The binder covers a mixed surface on a ferredoxin from Thermoactinomycetaceae: a helix presenting leucines and an isoleucine, a neighbouring pair of aromatic side chains, and a rim of polar and charged residues. The binder is an antibody Fv.

Target sequence: MSKVQVMCDGTLFQYEATEGSNFLLEAISESIPIPFKCTKGNCAKCYVKITSGGDHLSEPTEREYHHIGEEGLAEGNRLACQCFVYGDVEAVIEPR

Starting design: VH: QVQLVQSGAEVKKPGSSVKVSCKASGYGAIKHPIHWVRQAPGQGLEWMGWIIIKVGAIQYNEKFKGRVTITADKSTSTAYMELSSLRSEDTAVYYCAREEGPYLYWGQGTTVTVSS VL: DIQMTQSPSSLSASVGDRVTITCKASQNIGYQLAWYQQKPGKAPKSLISSRNRLASGVPSRFSGSGSGTDFTLTISSLQPEDFATYFCQQFDVFSYTFGQGTKVEIK

Here is the predicted structure of the unmutated complex.
């Protein structure tokens, strides 16, 4: 199990994720109010900023490069629907 | 120890609908995604969509959007898949499968036969 | 959609043989690939996910390798109970897709 911390709209969520689980789906199941409408990784609504443990996530996808760009990815921005969790991670979700 | 038990086999006529149930039991049953996947005779597997029973979040494979409806009854921990406007090509075994981490844990399957 | 192509479609092998099955994705999927075993009349069973993570109860003779677009399932010493069809599946994007399957027949 991996320890996950998510700050969203001033609320800290702390939970354990099964290794290899999808970040977006775990956040949804934990009732985190993360925006999403994505069915194929095409939307730009599930933005998340990784503040710790970015190397514990699956590598950025072609869609993330397209929507976020190399600089945004280097700053820790990801699309939650494209992230799979393999270790401890901390993130911030900014509401829209 | 999540177990998935599906409803029994169905024989349907073209143009009708079928609704398959998937009862999940055990710890964490309602919070993990439950996928619907079908397998036509002698063919591979085809993903249809998923639902998280706890919160009612749903995603569909675009191929089936408009013909498939995925629903759930949280009080009974049961997911449903209804496929409408059935054709002979819809003859398949329909599986529900619980996603836990990177693995799927499958129900026993429900055979749906569409014949005139 | 990401297309998954397996090869070979079928193979015959003897008990004790080393068996390899390949799976090719139509685009880079990183490590987000799973392998399943299915015996006739039964539901699929998870074998391996991401890199080489064995599912619970899967014997160590099963291993996975590859990344990006090319992936391999290996059975190091084929056993009689390994007679089955094997599928790969990508889970890099939500619209999950499966390979067409590889049937392993024991001589």
């Amino acid at each position: 199990m991996s320890k996950v911390q998510v700050m969203c709209d001033g609320t800290l969520f702390q939970y354990e994720a099964t290794e290899g689980s999808n970040f977006l789906l775990e956040a949804i199941s934990e009732s985190i109010p993360i925006p999403f409408k994505c069915t194929k990784g095409n939307c730009a609504k599930c933005y998340v900023k990784i503040t710790s443990g970015g190397d514990h996530l699956s590598e950025p996808t072609e869609r993330e490069y397209h929507h976020i760009g190399e600089e945004g990815l280097a700053e820790g921005n990801r699309l939650a629907c494209q992230c799979f969790v393999y270790g401890d991670v901390e993130a911030v979700i900014e509401p829209r | 120890q999540v177990q998935l038990v599906q409803s029994g086999a169905e024989v349907k006529k073209p143009g009708s609908s079928v609704k398959v149930s998937c009862k999940a039991s055990g710890y964490g049953a309602i919070k993990h995604p439950i996928h619907w996947v079908r397998q036509a005779p002698g063919q591979g597997l085809e993903w249809m969509g998923w639902i998280i029973i706890k919160v009612g979040a749903i995603q569909y494979n675009e191929k089936f959007k408009g013909r498939v409806t995925i629903t759930a009854d949280k009080s009974t921990s049961t997911a449903y898949m209804e496929l409408s406007s059935l054709r002979s090509e819809d003859t398949a075994v329909y599986y529900c499968a619980r996603e836990e981490g990177p693995y799927l844990y499958w129900g026993q399957g429900t055979t749906v036969t569409v014949s005139s | 959609d990401i297309q998954m192509t397996q090869s070979p479609s079928s193979l015959s092998a003897s008990v004790g043989d080393r068996v390899t099955i390949t799976c090719k994705a139509s685009q880079n999927i990183g490590y987000q690939l799973a392998w399943y075993q299915q015996k006739p009349g039964k539901a699929p069973k998870s074998l391996i996910s991401s890199r080489n993570r064995l599912a619970s109860g899967v014997p160590s003779r099963f291993s996975g390798s590859g990344s990006g677009t090319d992936f391999t399932l290996t059975i190091s010493s084929l056993q009689p109970e390994d007679f089955a069809t094997y599928f790969c599946q990508q889970f890099d994007v939500f619209s999950y897709t499966f390979g067409q399957g590889t049937k392993v027949e024991i001589k």

Every structure and binding outcome here comes from computation, and none from experiment. Numbering runs sequentially along each chain. Antibody residues are marked heavy-chain or light-chain, and unmarked residues belong to the target. Each variant is made from, and compared with, the best design so far, called the parent.

## Variant 1

What does heavy-chain P102I do to predicted affinity? It raises it, and the edit is carried forward. In CDR-H3, proline rests against the target's G20, while isoleucine also reaches Y86. The added hydrophobic reach may help, as may freeing the backbone from proline's ring.

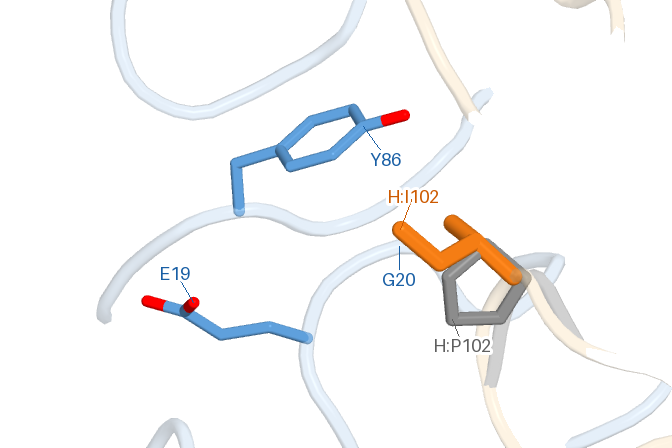
Heavy-chain P102I near E19, G20 and Y86, with the old side chain gray, the new one orange and target residues blue. Throughout, dashed lines are the polar contacts of just the one model drawn; only those that persist from model to model count as bonds in the text.

## Variant 2

Would light-chain F94L be worth keeping? No, predicted binding declines. The parent's CDR-L3 phenylalanine lies against L24, C38 and C81, whereas leucine meets N22, L25 and T39. Heavy-chain I102 also loses Y86. A broad, flat ring probably fills this patch better than a smaller, branched side chain.

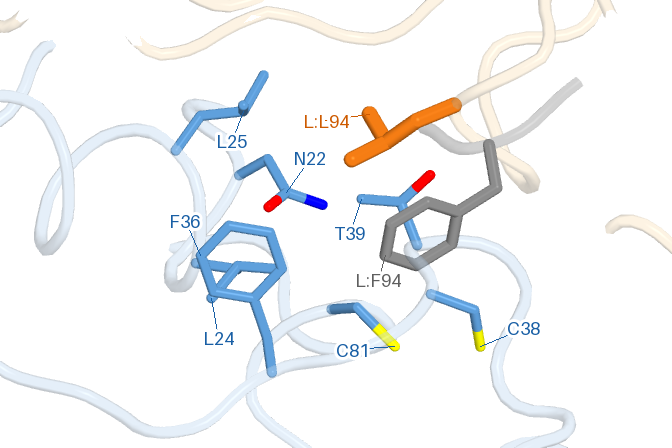
Light-chain F94L among N22, L24, L25, C38, T39 and C81.

## Variant 3

Assume light-chain Q32N is introduced. Is binding predicted to drop? Yes, sharply, so the parent stays. The CDR-L1 glutamine leans on F84 and hydrogen-bonds to Y86. Asparagine, one carbon shorter, only grazes F84 and seems unable to span the gap in this setting. Heavy-chain I52 and light-chain F94 lose packing too.

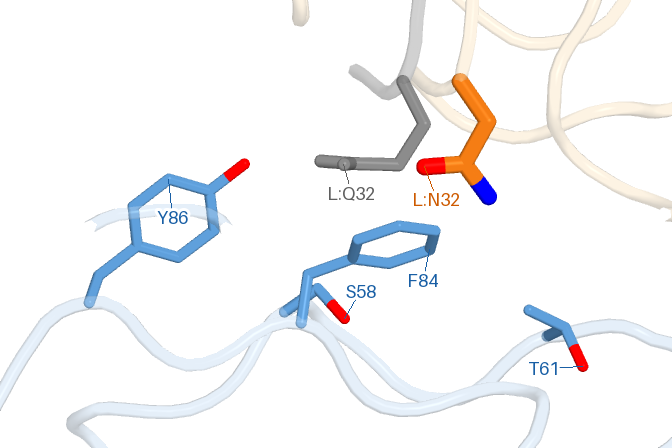
Light-chain Q32N with S58, T61, F84 and Y86.

## Variant 4

What do light-chain F91L and V93P do to predicted affinity? They raise it, and both CDR-L3 edits join the parent. Leucine preserves the contact with F84, while proline keeps valine's N22 and L25 and adds C81. Light-chain D92 gains a hydrogen bond to Q82, though light-chain S50 loses its bond to Y86. Proline may set the loop in a useful shape, but neither edit is tested alone.

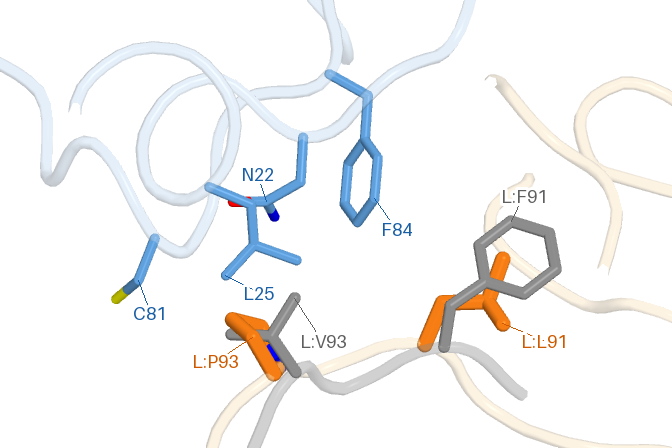
Light-chain F91L and V93P beside N22, L25, C81 and F84.

## Variant 5

Is heavy-chain V55T worth adopting? Not especially; predicted binding barely changes, and the parent stays. Valine in CDR-H2 sits against I28, while the similarly shaped but more polar threonine only brushes I28 and S31. A hydrogen bond to S29 is lost from heavy-chain K54 and gained from the heavy-chain K31 backbone, perhaps evening things out.

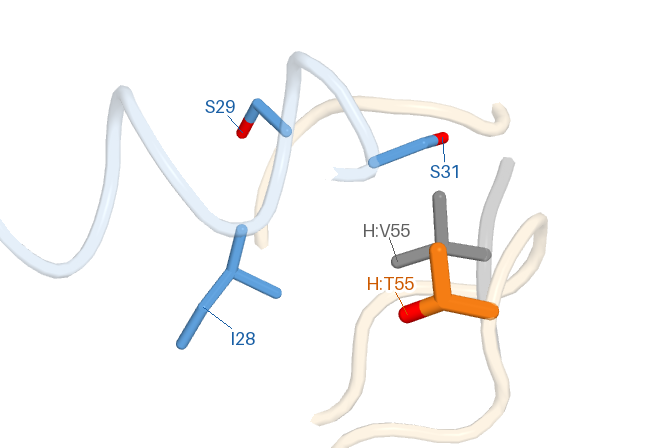
Heavy-chain V55T next to I28, S29 and S31.

## Variant 6

With light-chain Q32G and D92H, is binding predicted to drop? Yes, and neither is kept. Glycine gives up the hydrogen bond to Y86 and most contact with F84. Histidine hydrogen-bonds to R63 and Q82 but lacks the negative charge behind aspartate's salt bridge to R63. Either loss could be responsible.

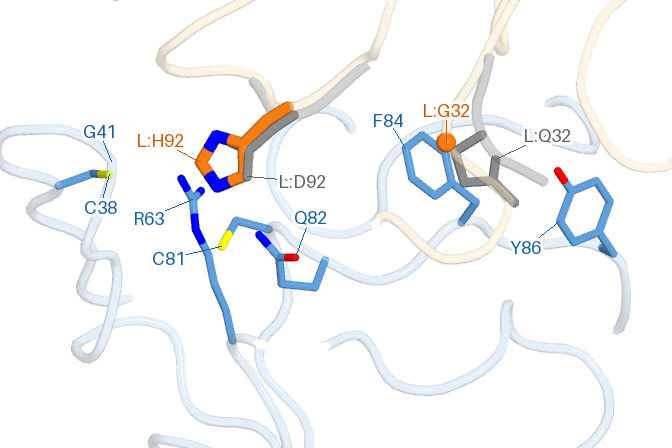
Light-chain Q32G and D92H with R63, Q82, F84 and Y86.

## Variant 7

How do heavy-chain I52L and light-chain L91I affect predicted affinity? They lower it greatly and are discarded. The heavy-chain leucine still meets I28 and S29, but the light-chain isoleucine scarcely reaches F84, and its neighbours lose their bond to Q82 and packing against C81. Branching closer to the backbone may unsettle CDR-L3, though the edits' effects cannot be separated.

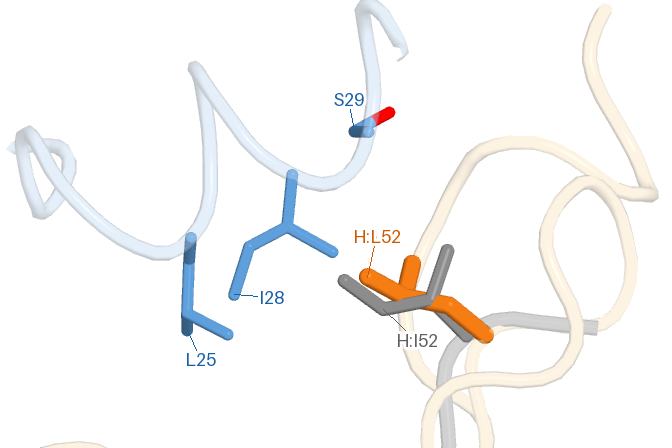
Heavy-chain I52L beside L25, I28 and S29.

## Variant 8

Would light-chain S50G and P93I be worth keeping? Not especially; modelled binding is about level, so the parent stays. Serine and glycine both merely skim Y86. Isoleucine adds L24 to proline's contacts, a gain possibly offset by losses elsewhere, including the bond from light-chain D92 to Q82.

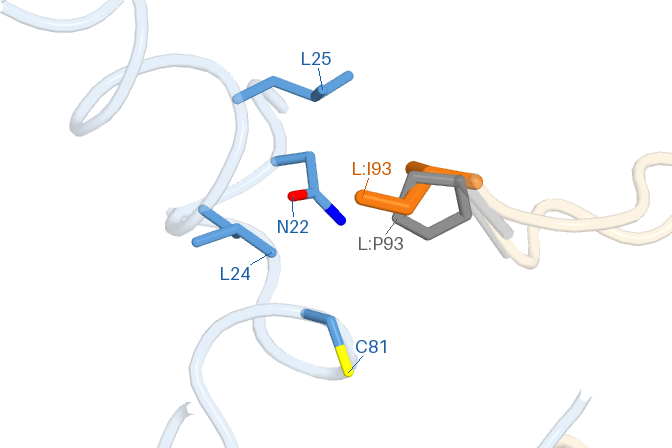
Light-chain P93I among N22, L24, L25 and C81.

## Variant 9

Suppose light-chain R51L is made. Is binding predicted to drop? No, it is predicted to stay level, and the edit is not adopted. Both side chains lie against Y86 from CDR-L2, suggesting that this contact needs nonpolar surface more than charge.

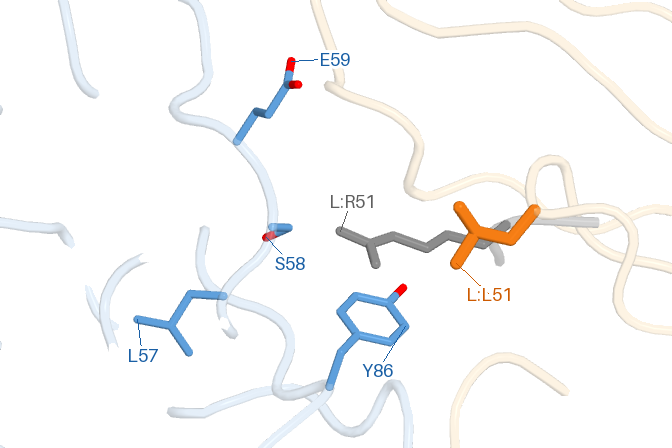
Light-chain R51L near L57, S58, E59 and Y86.

## Variant 10

What does light-chain Y31A do to predicted affinity? It leaves it about unchanged, and the parent stays. Removing the ring gives up most contact with E59, while light-chain N28 gains a backbone hydrogen bond with E62 and light-chain S50 bonds to Y86. The tyrosine appears dispensable.

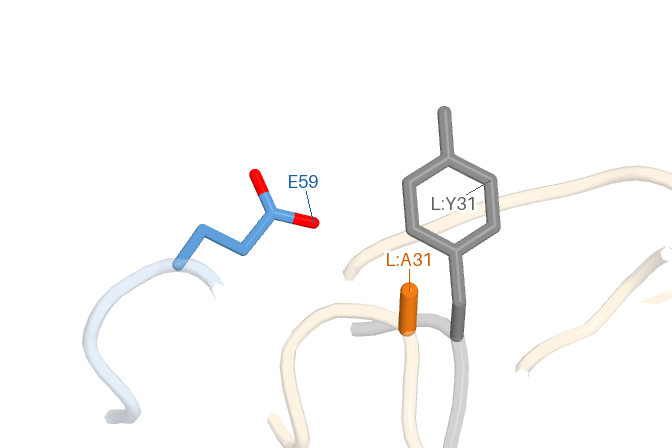
Light-chain Y31A beside E59.

## Variant 11

Are light-chain Y31N and Q32N worth keeping together? Yes, predicted binding improves, and both are carried forward. Where tyrosine only rested on E59, light-chain N31 also touches S58 and hydrogen-bonds to the E59 backbone. Light-chain N32 keeps F84 and trades the Y86 bond for bonds to S58 and the Q82 backbone.

Light-chain Q32N fares badly alone in variant 3, so its value seems to depend on context. The smaller neighbour, the intervening CDR-L3 edits, or both may let it find new partners.

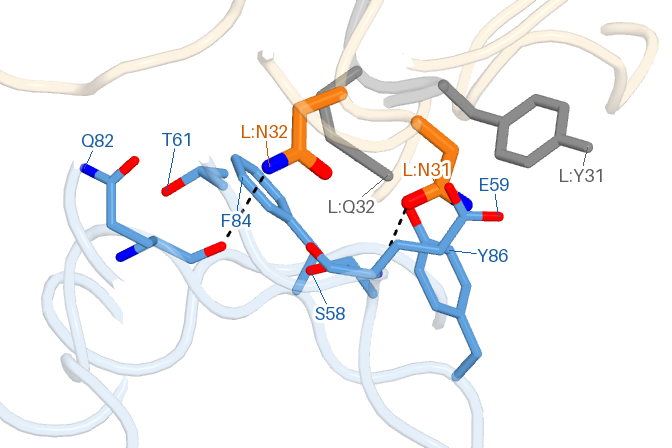
Light-chain Y31N and Q32N with S58, E59, Q82, F84 and Y86.

## Variant 12

Assume light-chain S50I and P93S are introduced. Is binding predicted to drop? Yes, steeply, and both are discarded. The edits remove a hydroxyl that bonds to Y86 and a ring that fits against L25 and C81. The variant cannot be placed reliably on the target, so its contacts and the cause remain uncertain.

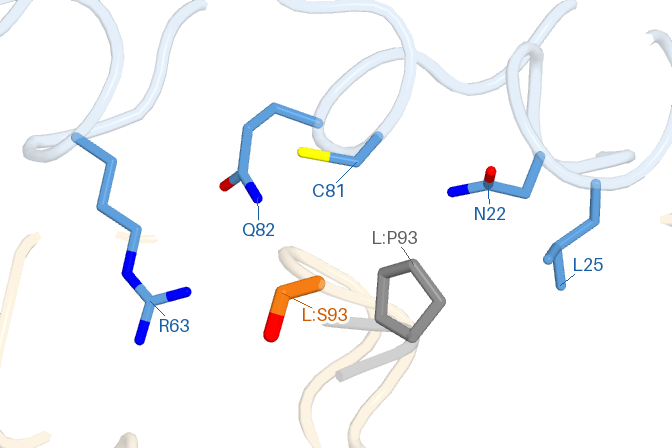
Light-chain P93S near N22, L25 and C81, with the variant laid onto the parent's pose.

## Variant 13

What do light-chain Q27K and P93L do to predicted affinity? They cut it sharply, so the parent stays. Lysine touches E62 as glutamine does, without forming a salt bridge. Leucine adds N22 and L24 to proline's contacts, but light-chain D92 loses its Q82 bond and light-chain F94 loses L24. Leucine may crowd its neighbours, although the lysine could also contribute.

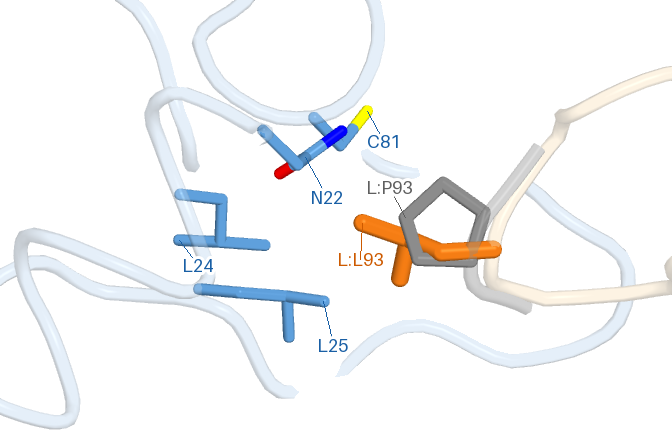
Light-chain P93L among N22, L24, L25 and C81.

## Variant 14

Would light-chain D92L be worth adopting? No, predicted binding falls a long way. Leucine nestles against T61, Q82 and F84 but forfeits the salt bridge to R63 and the hydrogen bond to Q82. Heavy-chain I102 also loses a backbone bond with E19. This single edit suggests that nonpolar contact cannot replace aspartate's polar pairing.

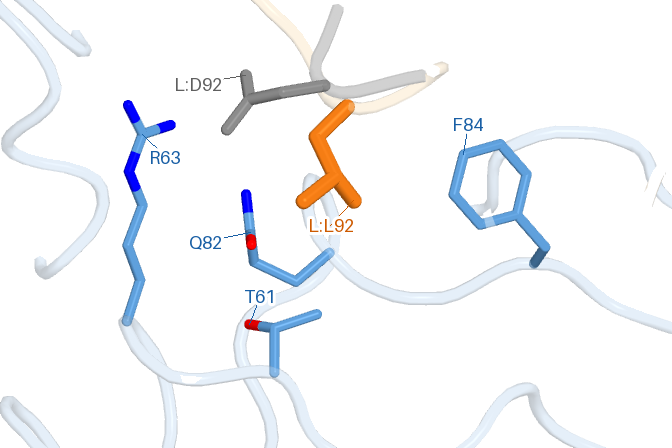
Light-chain D92L with T61, R63, Q82 and F84.

## Variant 15

Given heavy-chain P33A and light-chain N32Q, is binding predicted to drop? Yes, and neither is kept. Alanine retains the CDR-H1 contact with L25, though nearby CDR-H2 loses contacts with I28 and S29. Glutamine recovers the Y86 bond at the expense of those to S58 and Q82. Either edit could account for the decline.

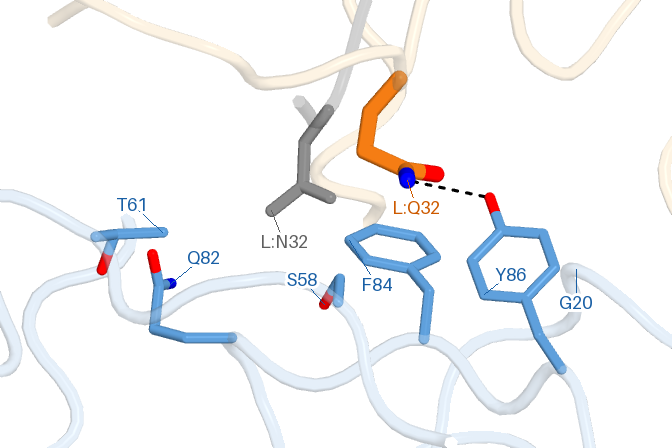
Light-chain N32Q near S58, Q82, F84 and Y86.

## Variant 16

How do heavy-chain I102F and light-chain L91F change predicted affinity? They lower it, and the parent stays. The heavy-chain ring spreads over E19, G20 and Y86, but the backbone bond with E19 disappears. The light-chain ring keeps F84, while light-chain N32 loses its bonds to S58 and Q82. The combined bulk may disturb this polar network.

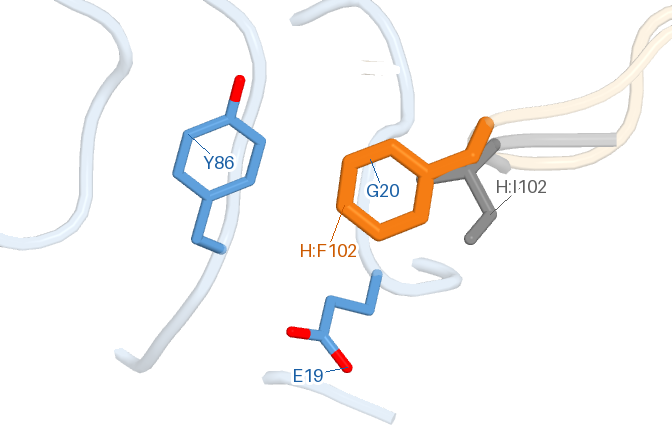
Heavy-chain I102F beside E19, G20 and Y86.

## Variant 17

Would heavy-chain P33L and light-chain G30H be worth keeping? No, predicted binding declines steeply. Leucine still meets L25, and histidine, like glycine, only grazes E59 and P60. These local contacts explain little, but heavy-chain K54, V55 and I102 lose contacts with S29, I28 and E19 respectively, hinting at a shifted fit.

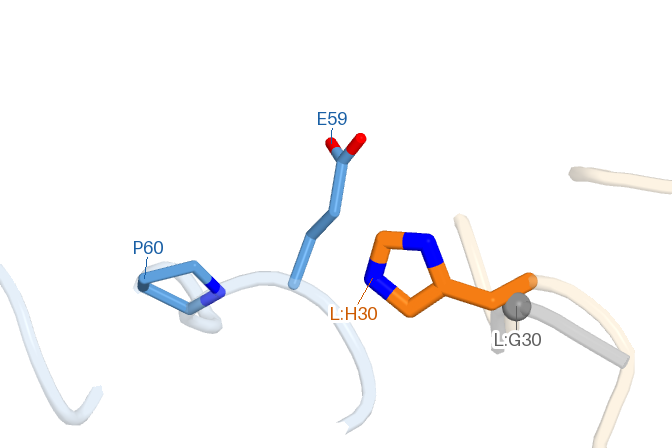
Light-chain G30H near E59 and P60, with the parent laid onto the variant's pose.

## What this surface asks of a binder

The best design is variant 11, predicted to bind far better than the start, with a confidently modelled interface. It carries heavy-chain P102I and light-chain Y31N, Q32N, F91L and V93P.

Final design: VH: QVQLVQSGAEVKKPGSSVKVSCKASGYGAIKHPIHWVRQAPGQGLEWMGWIIIKVGAIQYNEKFKGRVTITADKSTSTAYMELSSLRSEDTAVYYCAREEGIYLYWGQGTTVTVSS VL: DIQMTQSPSSLSASVGDRVTITCKASQNIGNNLAWYQQKPGKAPKSLISSRNRLASGVPSRFSGSGSGTDFTLTISSLQPEDFATYFCQQLDPFSYTFGQGTKVEIK

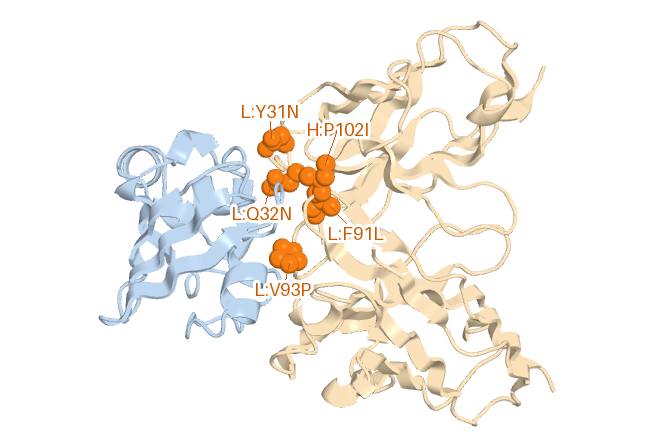
The whole final complex, with the target pale blue, the binder pale orange and side chains that differ from the start as orange spheres.

The predictions favor a closely fitted CDR-L3: leucine at light-chain 91 against F84, aspartate at light-chain 92 paired with R63 and Q82, proline at light-chain 93 against L25 and C81, and an aromatic ring at light-chain 94 among L24, F36, C38 and C81. Single edits support the aspartate and the ring, while the other two rest on paired edits.

Along the polar rim, they favor asparagines together at light-chain 31 and 32, bonding to S58 and the backbones of E59 and Q82. In the final model, light-chain S50 bonds to Y86, and light-chain R51 and R53 form salt bridges with E59 and E19. Heavy-chain P33, W50, I52 and V55 cover the helix from L25 to S29 with largely nonpolar side chains, and isoleucine is preferred to proline at heavy-chain 102.

The predictions argue against removing the charge opposite R63, swapping the ring at light-chain 94 for leucine, or shortening light-chain 32 without regard to its neighbours. They also discourage added bulk that gains packing at the cost of existing hydrogen bonds.